User: A glutamate on a strand of my target, a DUF2442 domain-containing protein from Pseudomonadota, sits amid an acidic site and meets serine and arginine side chains from my minibinder.

Target: MSKKLRVNIELDMTVPDDWQIAETDDGIGVLKLSDGRFLDLTFEPMVAADLGGAWSNDVSEEFMNDLLDMVDAESVSYELKQVLN

Starting binder: SIISEKNLKIISHLEKIYNILEEQEKNPEYADKAYIRRARSIMRRLFSKLGINPKKDASLQKRIKKIKEEGDALLASIKIAMAQIELVIKKLKQ

Folding the sequences together gives this model.
Amino acid sequence: MSKKLRVNIELDMTVPDDWQIAETDDGIGVLKLSDGRFLDLTFEPMVAADLGGAWSNDVSEEFMNDLLDMVDAESVSYELKQVLN
Amino acid sequence: SIISEKNLKIISHLEKIYNILEEQEKNPEYADKAYIRRARSIMRRLFSKLGINPKKDASLQKRIKKIKEEGDALLASIKIAMAQIELVIKKLKQ
């Protein structure tokens, strides 16, 4: 028996005026930075043995494979809104 | 059948990713884990954009099960990414 989990991560950012939305050659949305580099934001799994413990991204490849296999859908979207004043 | 120019461009780049992963499969001690994880993220996002639920594709899931049974988790991650790319390319050609 399994359950469904929805994970929502929203970032409201104040960014330089010259940042732009771009698309990679494989069709993925990314951000173009002021210096011409491209940025893609993704989530970072962090694990701890207990709630008061040290959180680490040093997880086994087996754990990572099992975790990613649980993902039914992934959507990342960027929206740039012009802020006047 | 006719494949859009946009889809052909995406296919061409997915084939490049596939070839890089194939070289890492041959040399797993030098594999780039961050590259592999991003390639898998690209596949999940493309599955969503194309309306593909990979867990409902029986052929893919059977192949993933066999890959995991081979034992090495890093090799499994590489091979799973390659299998996912093959499925996306197949769908883009339809």

How do the two fit together?

Advisor: That is target Glu74, which faces the binder's second helix. The first helix meets the target loop carrying Asp25 and Asp26, while the third and fourth reach a target helix around Asn65. All structures here, and all judgments of stronger, weaker or unchanged binding, are computed rather than measured.

User: Binder Arg44 lies against target Val71 and forms a salt bridge with Glu74. Binder Lys55, in a loop, pairs with target Asp72 and hydrogen-bonds to the backbone of Asp69 and Met70. How do R44Y and K55V look for binding?

Advisor: Poor; predicted binding deteriorates. The variant has no reliable placement, so its contacts are unknown. Removing positive charges beside acidic residues is a plausible cause, but neither mutation can be singled out.

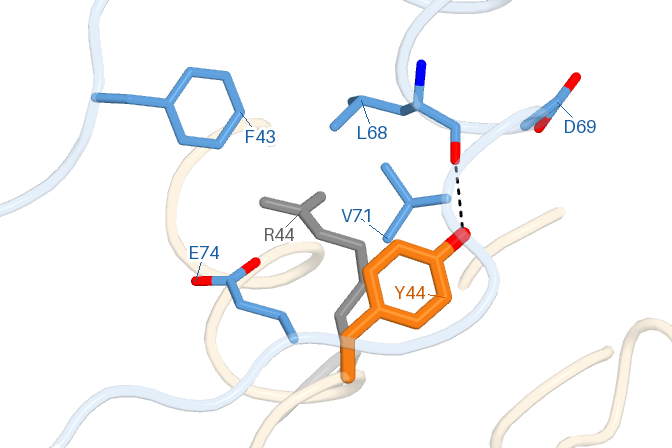
R44Y near target Val71 and Glu74, with the old side chain gray, the new one orange and target residues blue. These views use one predicted model apiece and draw its polar contacts as dashes; the text goes by what most predictions agree on, which may be fewer bonds.

User: Binder His13 rests on target Asp25 and Asp26. In the binder's loop, Gly51 has no lasting contact and Pro54 grazes target Asp72. Can you tell me whether H13Q, G51N and P54Q damage the interface?

Advisor: Yes, binding is expected to suffer badly. No dependable pose emerges. Losing the histidine ring may matter, as may replacing glycine and proline, which often shape loops.

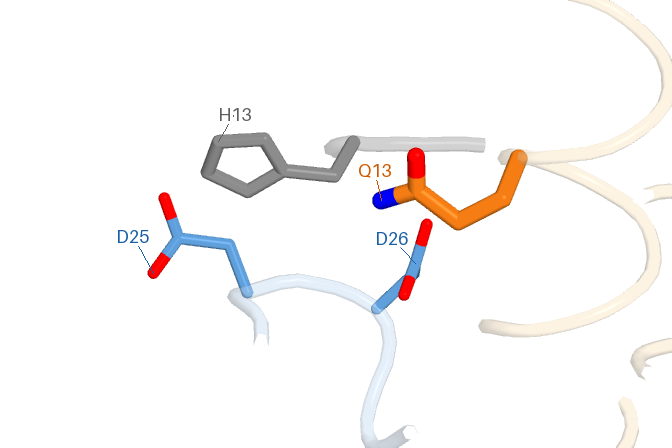
H13Q beside target Asp25 and Asp26, with the variant overlaid on the earlier pose.

User: Binder Ala73, in the fourth helix, touches target Glu61 and Glu62 and has a backbone hydrogen bond to Asn65. Is A73P an improvement?

Advisor: No; predicted binding is about the same. Proline keeps those contacts, which probably explains why, though binder Arg38 also settles against target Asp40. The starting design remains the running best.

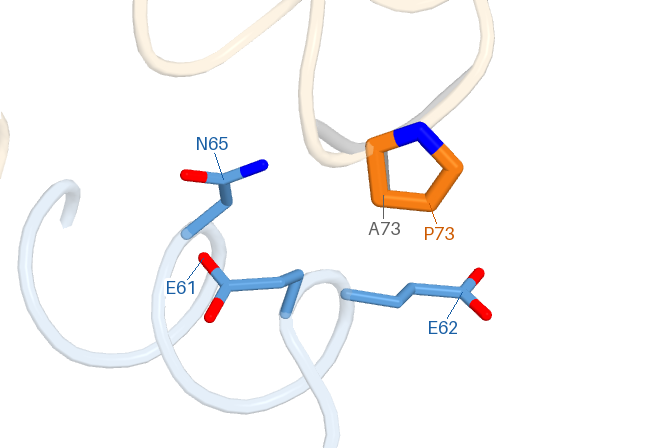
A73P beside target Glu61, Glu62 and Asn65.

User: Binder Arg38 pairs with target Asp40, binder Arg40 reaches target Asn65, Leu68 and Asp69, and binder Ser48 hydrogen-bonds to the target's Glu74 backbone. I'm thinking about R38K, R40H and S48L. Worth it?

Advisor: Not for binding; little change is expected. Lys38 keeps the salt bridge, His40 has no stable partner, and Leu48 trades the hydrogen bond for contact with target Ala73. Salt bridges to target Asp25 and Glu61 also go. New packing may compensate, but the contacts don't fully explain this tolerance.

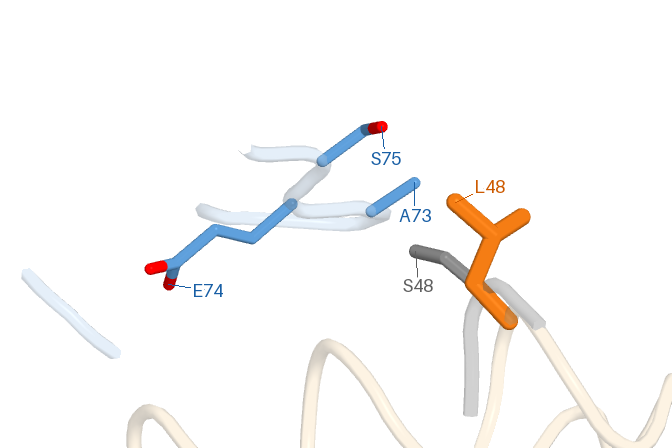
S48L beside target Ala73, Glu74 and Ser75.

User: Binder Arg45 lies against target Ile28 and Val76 and bridges Asp40 and Glu74. What's the verdict on R45M?

Advisor: Unfavourable, with weaker predicted binding. The pose is too uncertain to read. Methionine is long but uncharged, so it likely cannot replace an arginine between carboxylates.

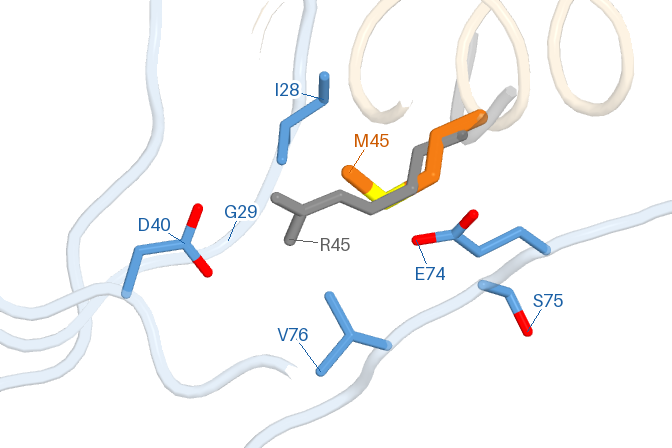
R45M among target Ile28, Asp40, Glu74 and Val76.

User: Binder Ile17 only brushes target Asp26, binder Arg44 meets target Val71 and Glu74, and binder Ala73 sits on target Glu61 and Glu62. Determine whether binding rises after I17K, R44L and A73P.

Advisor: Yes, it rises in the prediction, making this the running best. Lys17 forms a salt bridge with target Asp26, Leu44 retains contact with target Val71 without the Glu74 bridge, and Pro73 keeps alanine's contacts. Binder Lys9 lets go of target Asp25. Since A73P alone was neutral, the new charge pair or the leucine probably helps, though this round cannot separate them.

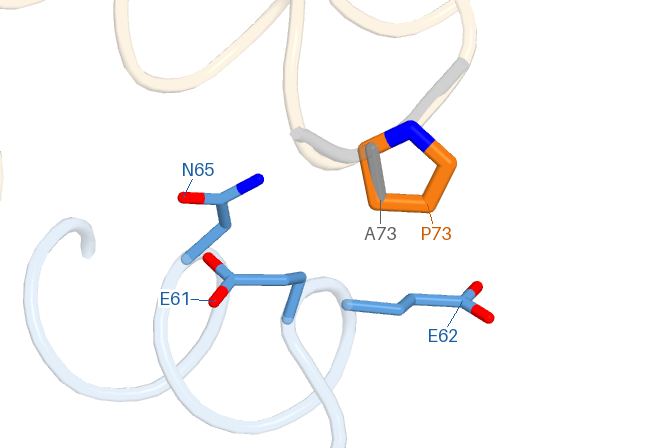
A73P with target Glu61, Glu62 and Asn65.

User: In that design, binder Ser48 only skims target Ala73 and Glu74. How does S48T look?

Advisor: Promising: modelled binding improves, and the mutation joins the running best. Thr48 nestles against both residues and hydrogen-bonds to the Glu74 backbone. Binder Asn53 gains a hydrogen bond to target Asp72, while binder Lys55 loses its salt bridge there. Threonine's extra methyl group likely adds packing and steadies the hydroxyl.

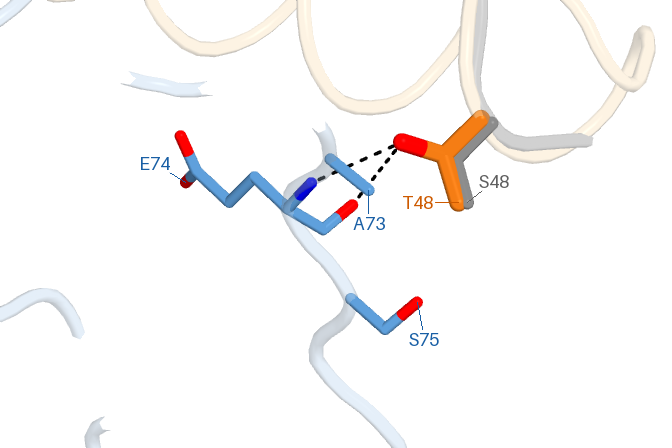
S48T beside target Ala73, Glu74 and Ser75.

User: Binder Arg40 hydrogen-bonds to target Asn65, covers Leu68 and pairs with Asp69, while binder Asn53 holds target Asp72. Would R40G with N53H damage the interface?

Advisor: Yes, predicted binding suffers greatly. Gly40 scarcely reaches target Leu68, and His53 makes no lasting contact. Histidine was tolerated at binder position 40 without steady contacts, so glycine's weak helix propensity or the loss of Asn53 may matter more than the missing arginine contacts.

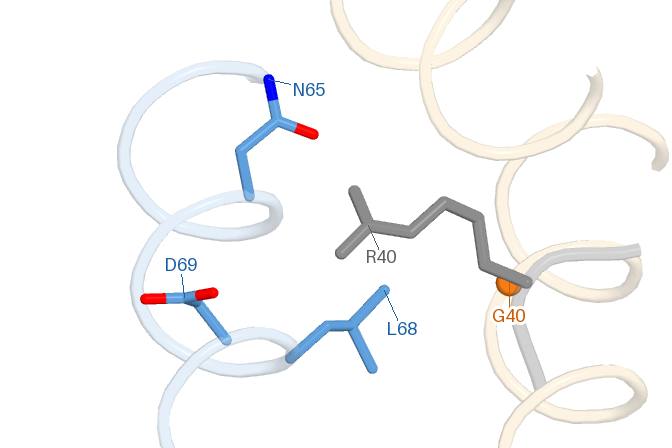
R40G facing target Asn65, Leu68 and Asp69.

User: Binder Arg38 pairs with target Asp40, and binder Leu46 rests on target Ile28. Does R38F with L46N represent an improvement?

Advisor: No, a predicted regression. Phe38 touches target Asp40 but cannot pair with its charge. Asn46 exchanges its hydrophobic contact for a hydrogen bond to target Asp26, which loses its bridge to binder Lys17. Either mutation could be responsible.

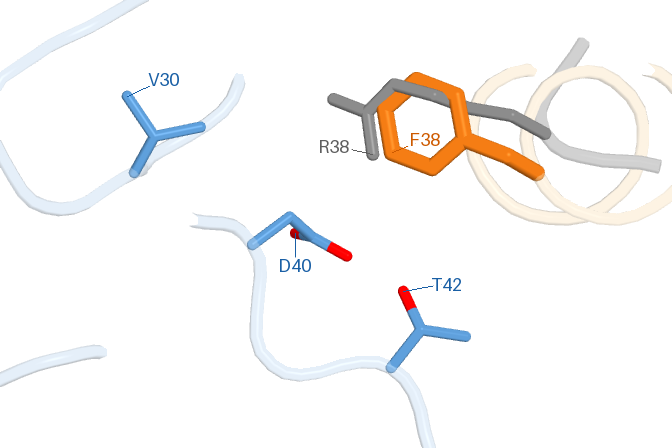
R38F near target Val30, Asp40 and Thr42.

User: In the running best, binder Lys6 pairs with target Glu23, binder Lys49 grazes target Gly27 and Ile28, and binder Asn53 bonds to target Asp72. Are K6Q, K49A and N53D worth it?

Advisor: Probably not; binding is predicted to fall sharply. None of the new residues keeps hold of the target. Each mutation makes the binder more negative, which likely suits this acidic surface poorly, and Asp53 may directly repel target Asp72.

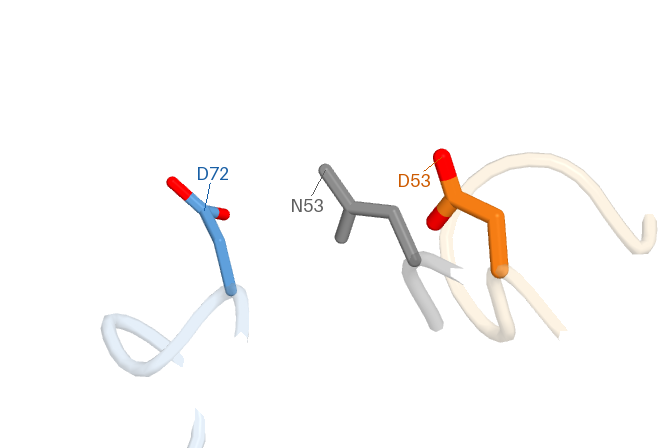
N53D beside target Asp72.

User: Binder Lys33 and Leu74 both make only glancing contact with target Glu61. What's the verdict on K33Q with L74N?

Advisor: Unfavourable, with weaker computed binding. Gln33 leans on target Glu61 and Asn74 has no stable partner. Farther off, binder Thr48 loses its packing and binder Asn53 its hydrogen bond. The local contacts don't explain the decline, though the binder may have shifted.

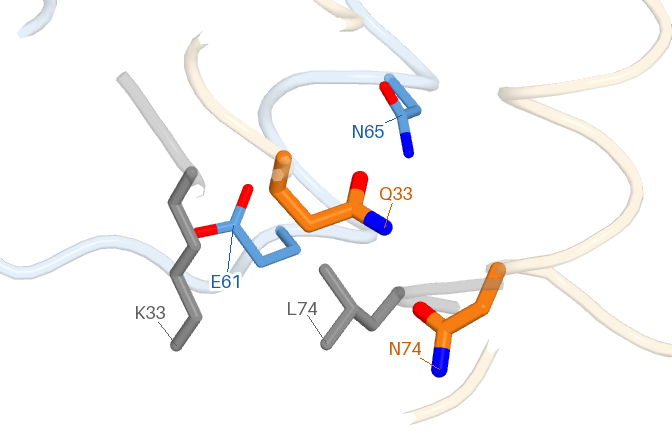
K33Q and L74N near target Glu61 and Asn65.

User: Binder Arg38 both touches target Asp40 and pairs with its charge. Determine whether binding rises after R38N alone.

Advisor: No, it is predicted to fall steeply. Asn38 loses hold of the target, and binder Ile42 comes off target Ile28. With lysine tolerated and phenylalanine part of a poorer variant, this position appears to need both reach and positive charge.

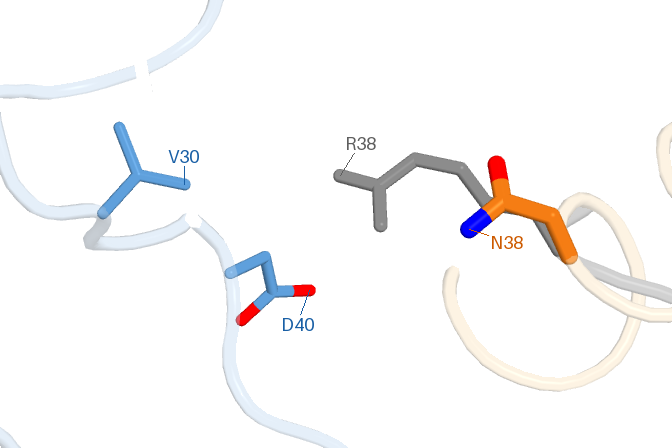
R38N near target Val30 and Asp40.

User: Binder Arg40 and Ser77 both hydrogen-bond to target Asn65, and the arginine also meets target Leu68 and Asp69. How do R40V and S77L look?

Advisor: Very poor; modelled binding deteriorates markedly. Val40 retains only target Leu68, and Leu77 presses on target Asn65 without bonding. Stripping that amide of polar partners may be costly, and valine is ill suited to helices, but the effects are not separable.

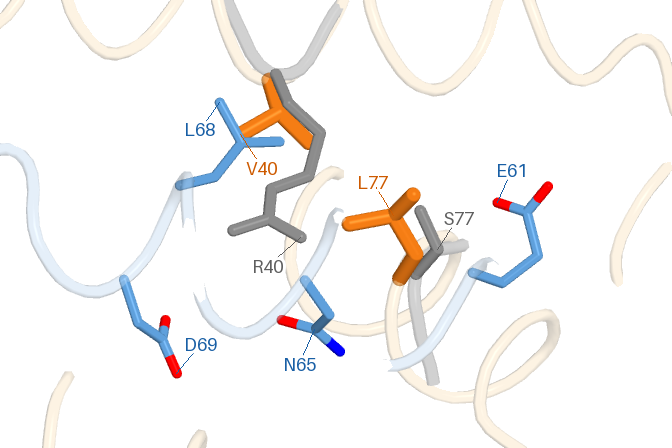
R40V and S77L around target Asn65, Leu68 and Asp69.

User: Binder Leu44 now lies against target Val71 and Glu74. Would reverting it with L44R damage the interface?

Advisor: Yes, binding is expected to suffer. Arginine keeps both contacts and restores the Glu74 salt bridge, yet binder Asn53 leaves target Asp72. This round isolates leucine as the better choice. A compact nonpolar side chain may fit beside target Val71 better than arginine or the bulky tyrosine tried earlier.

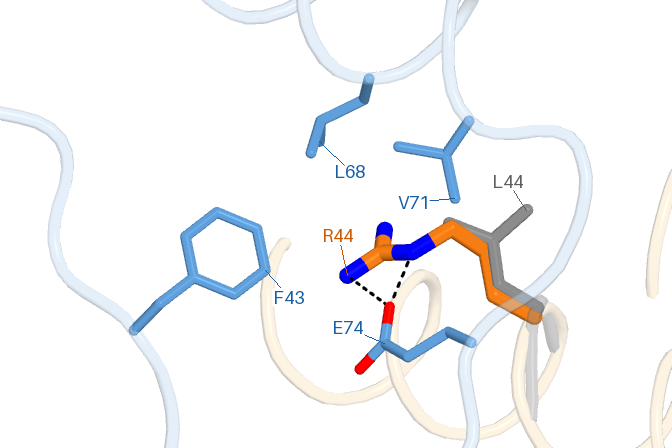
L44R among target Phe43, Leu68, Val71 and Glu74.

User: Binder Glu69, in the third helix, has no persistent target contact. Is E69A an improvement?

Advisor: No; computed binding is neither clearly better nor worse. Alanine makes no contact either, so the position probably contributes little. The running best keeps its glutamate.

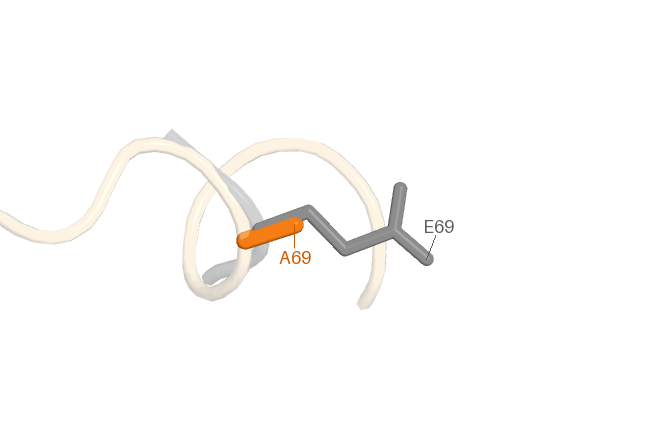
E69A, with no target residue near enough to draw.

User: Binder Thr48 fits against target Ala73 and bonds to the Glu74 backbone. I'm considering T48K. Worth it?

Advisor: Probably not; binding is predicted to fall. Lys48 touches target Ala73 and Ser75 but loses the hydrogen bond and finds no salt bridge. Even on an acidic target, added positive charge apparently cannot replace a close local fit.

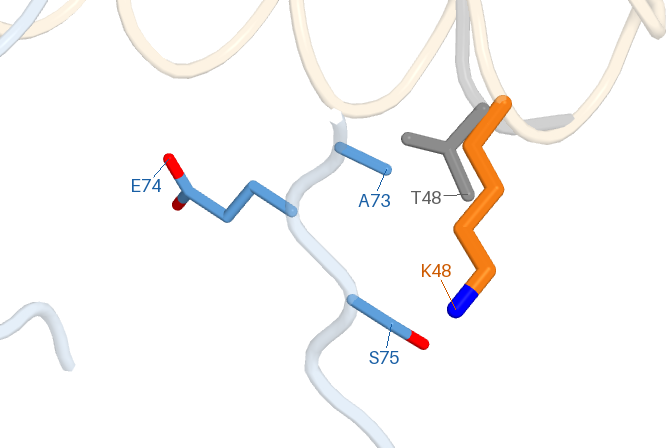
T48K beside target Ala73, Glu74 and Ser75.

User: Binder Lys55 now rests on target Asp69 and Asp72 without a salt bridge, and binder Lys66 has no regular target partner. What's the verdict on K55R with K66E?

Advisor: Favourable: predicted binding improves, and both enter the running best. Arg55 pairs with target Asp72, hydrogen-bonds to the Asp69 backbone and lies along Met70 and Val71. Binder Glu66 stays unengaged, and binder Ser77 loses its bond to target Asn65. Arginine's broad guanidinium group plausibly explains the gain, although neither mutation is tested alone.

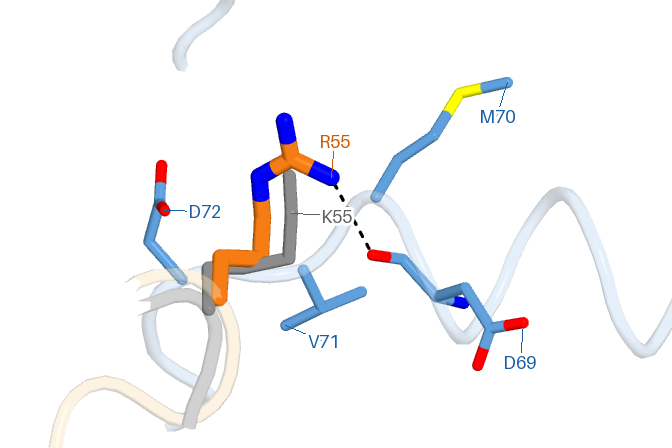
K55R alongside target Asp69, Met70, Val71 and Asp72.

User: Which design is best overall, and what does this target want?

Advisor: The best carries I17K, R44L, S48T, K55R, K66E and A73P. It is predicted to bind far better than the start, with a confidently modelled interface.

Final binder: SIISEKNLKIISHLEKKYNILEEQEKNPEYADKAYIRRARSIMLRLFTKLGINPRKDASLQKRIKEIKEEGDPLLASIKIAMAQIELVIKKLKQ

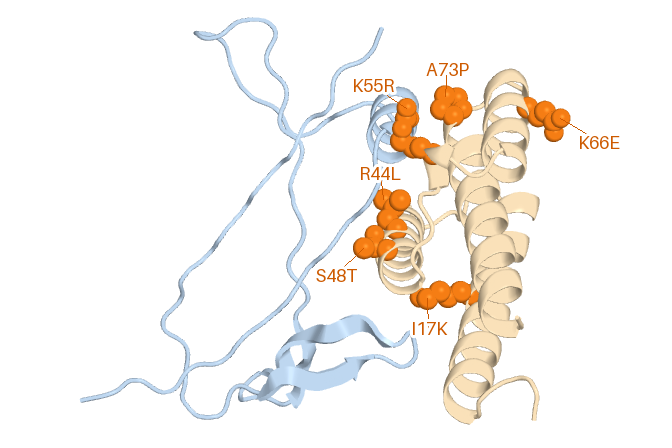
The final complex, with the target pale blue, the binder pale orange and mutated side chains as orange spheres.

The predictions favor long, positive side chains placed where they reach particular carboxylates. The binder's second helix carries the interface, with Arg38 at target Asp40 and Arg45 between target Asp40 and Glu74. On the flanks, binder Lys17 meets target Asp26 and binder Arg55 meets target Asp72, though both are supported only by combined mutations.

Between the charges, they favor close fit: binder Leu44 against target Val71, binder Ile42 and Leu46 over target Ile28, and the small, polar binder Thr48 at the target's Glu74 backbone. Binder Asn53 supplies a hydrogen bond to target Asp72, while binder positions 69 and 73 tolerate the substitutions tried.

They argue against neutralizing binder positions 38 or 45, putting arginine at 44 or lysine at 48, and making the contact face more negative. Glycine and valine at binder position 40 are also suspect, although each appears only alongside another mutation.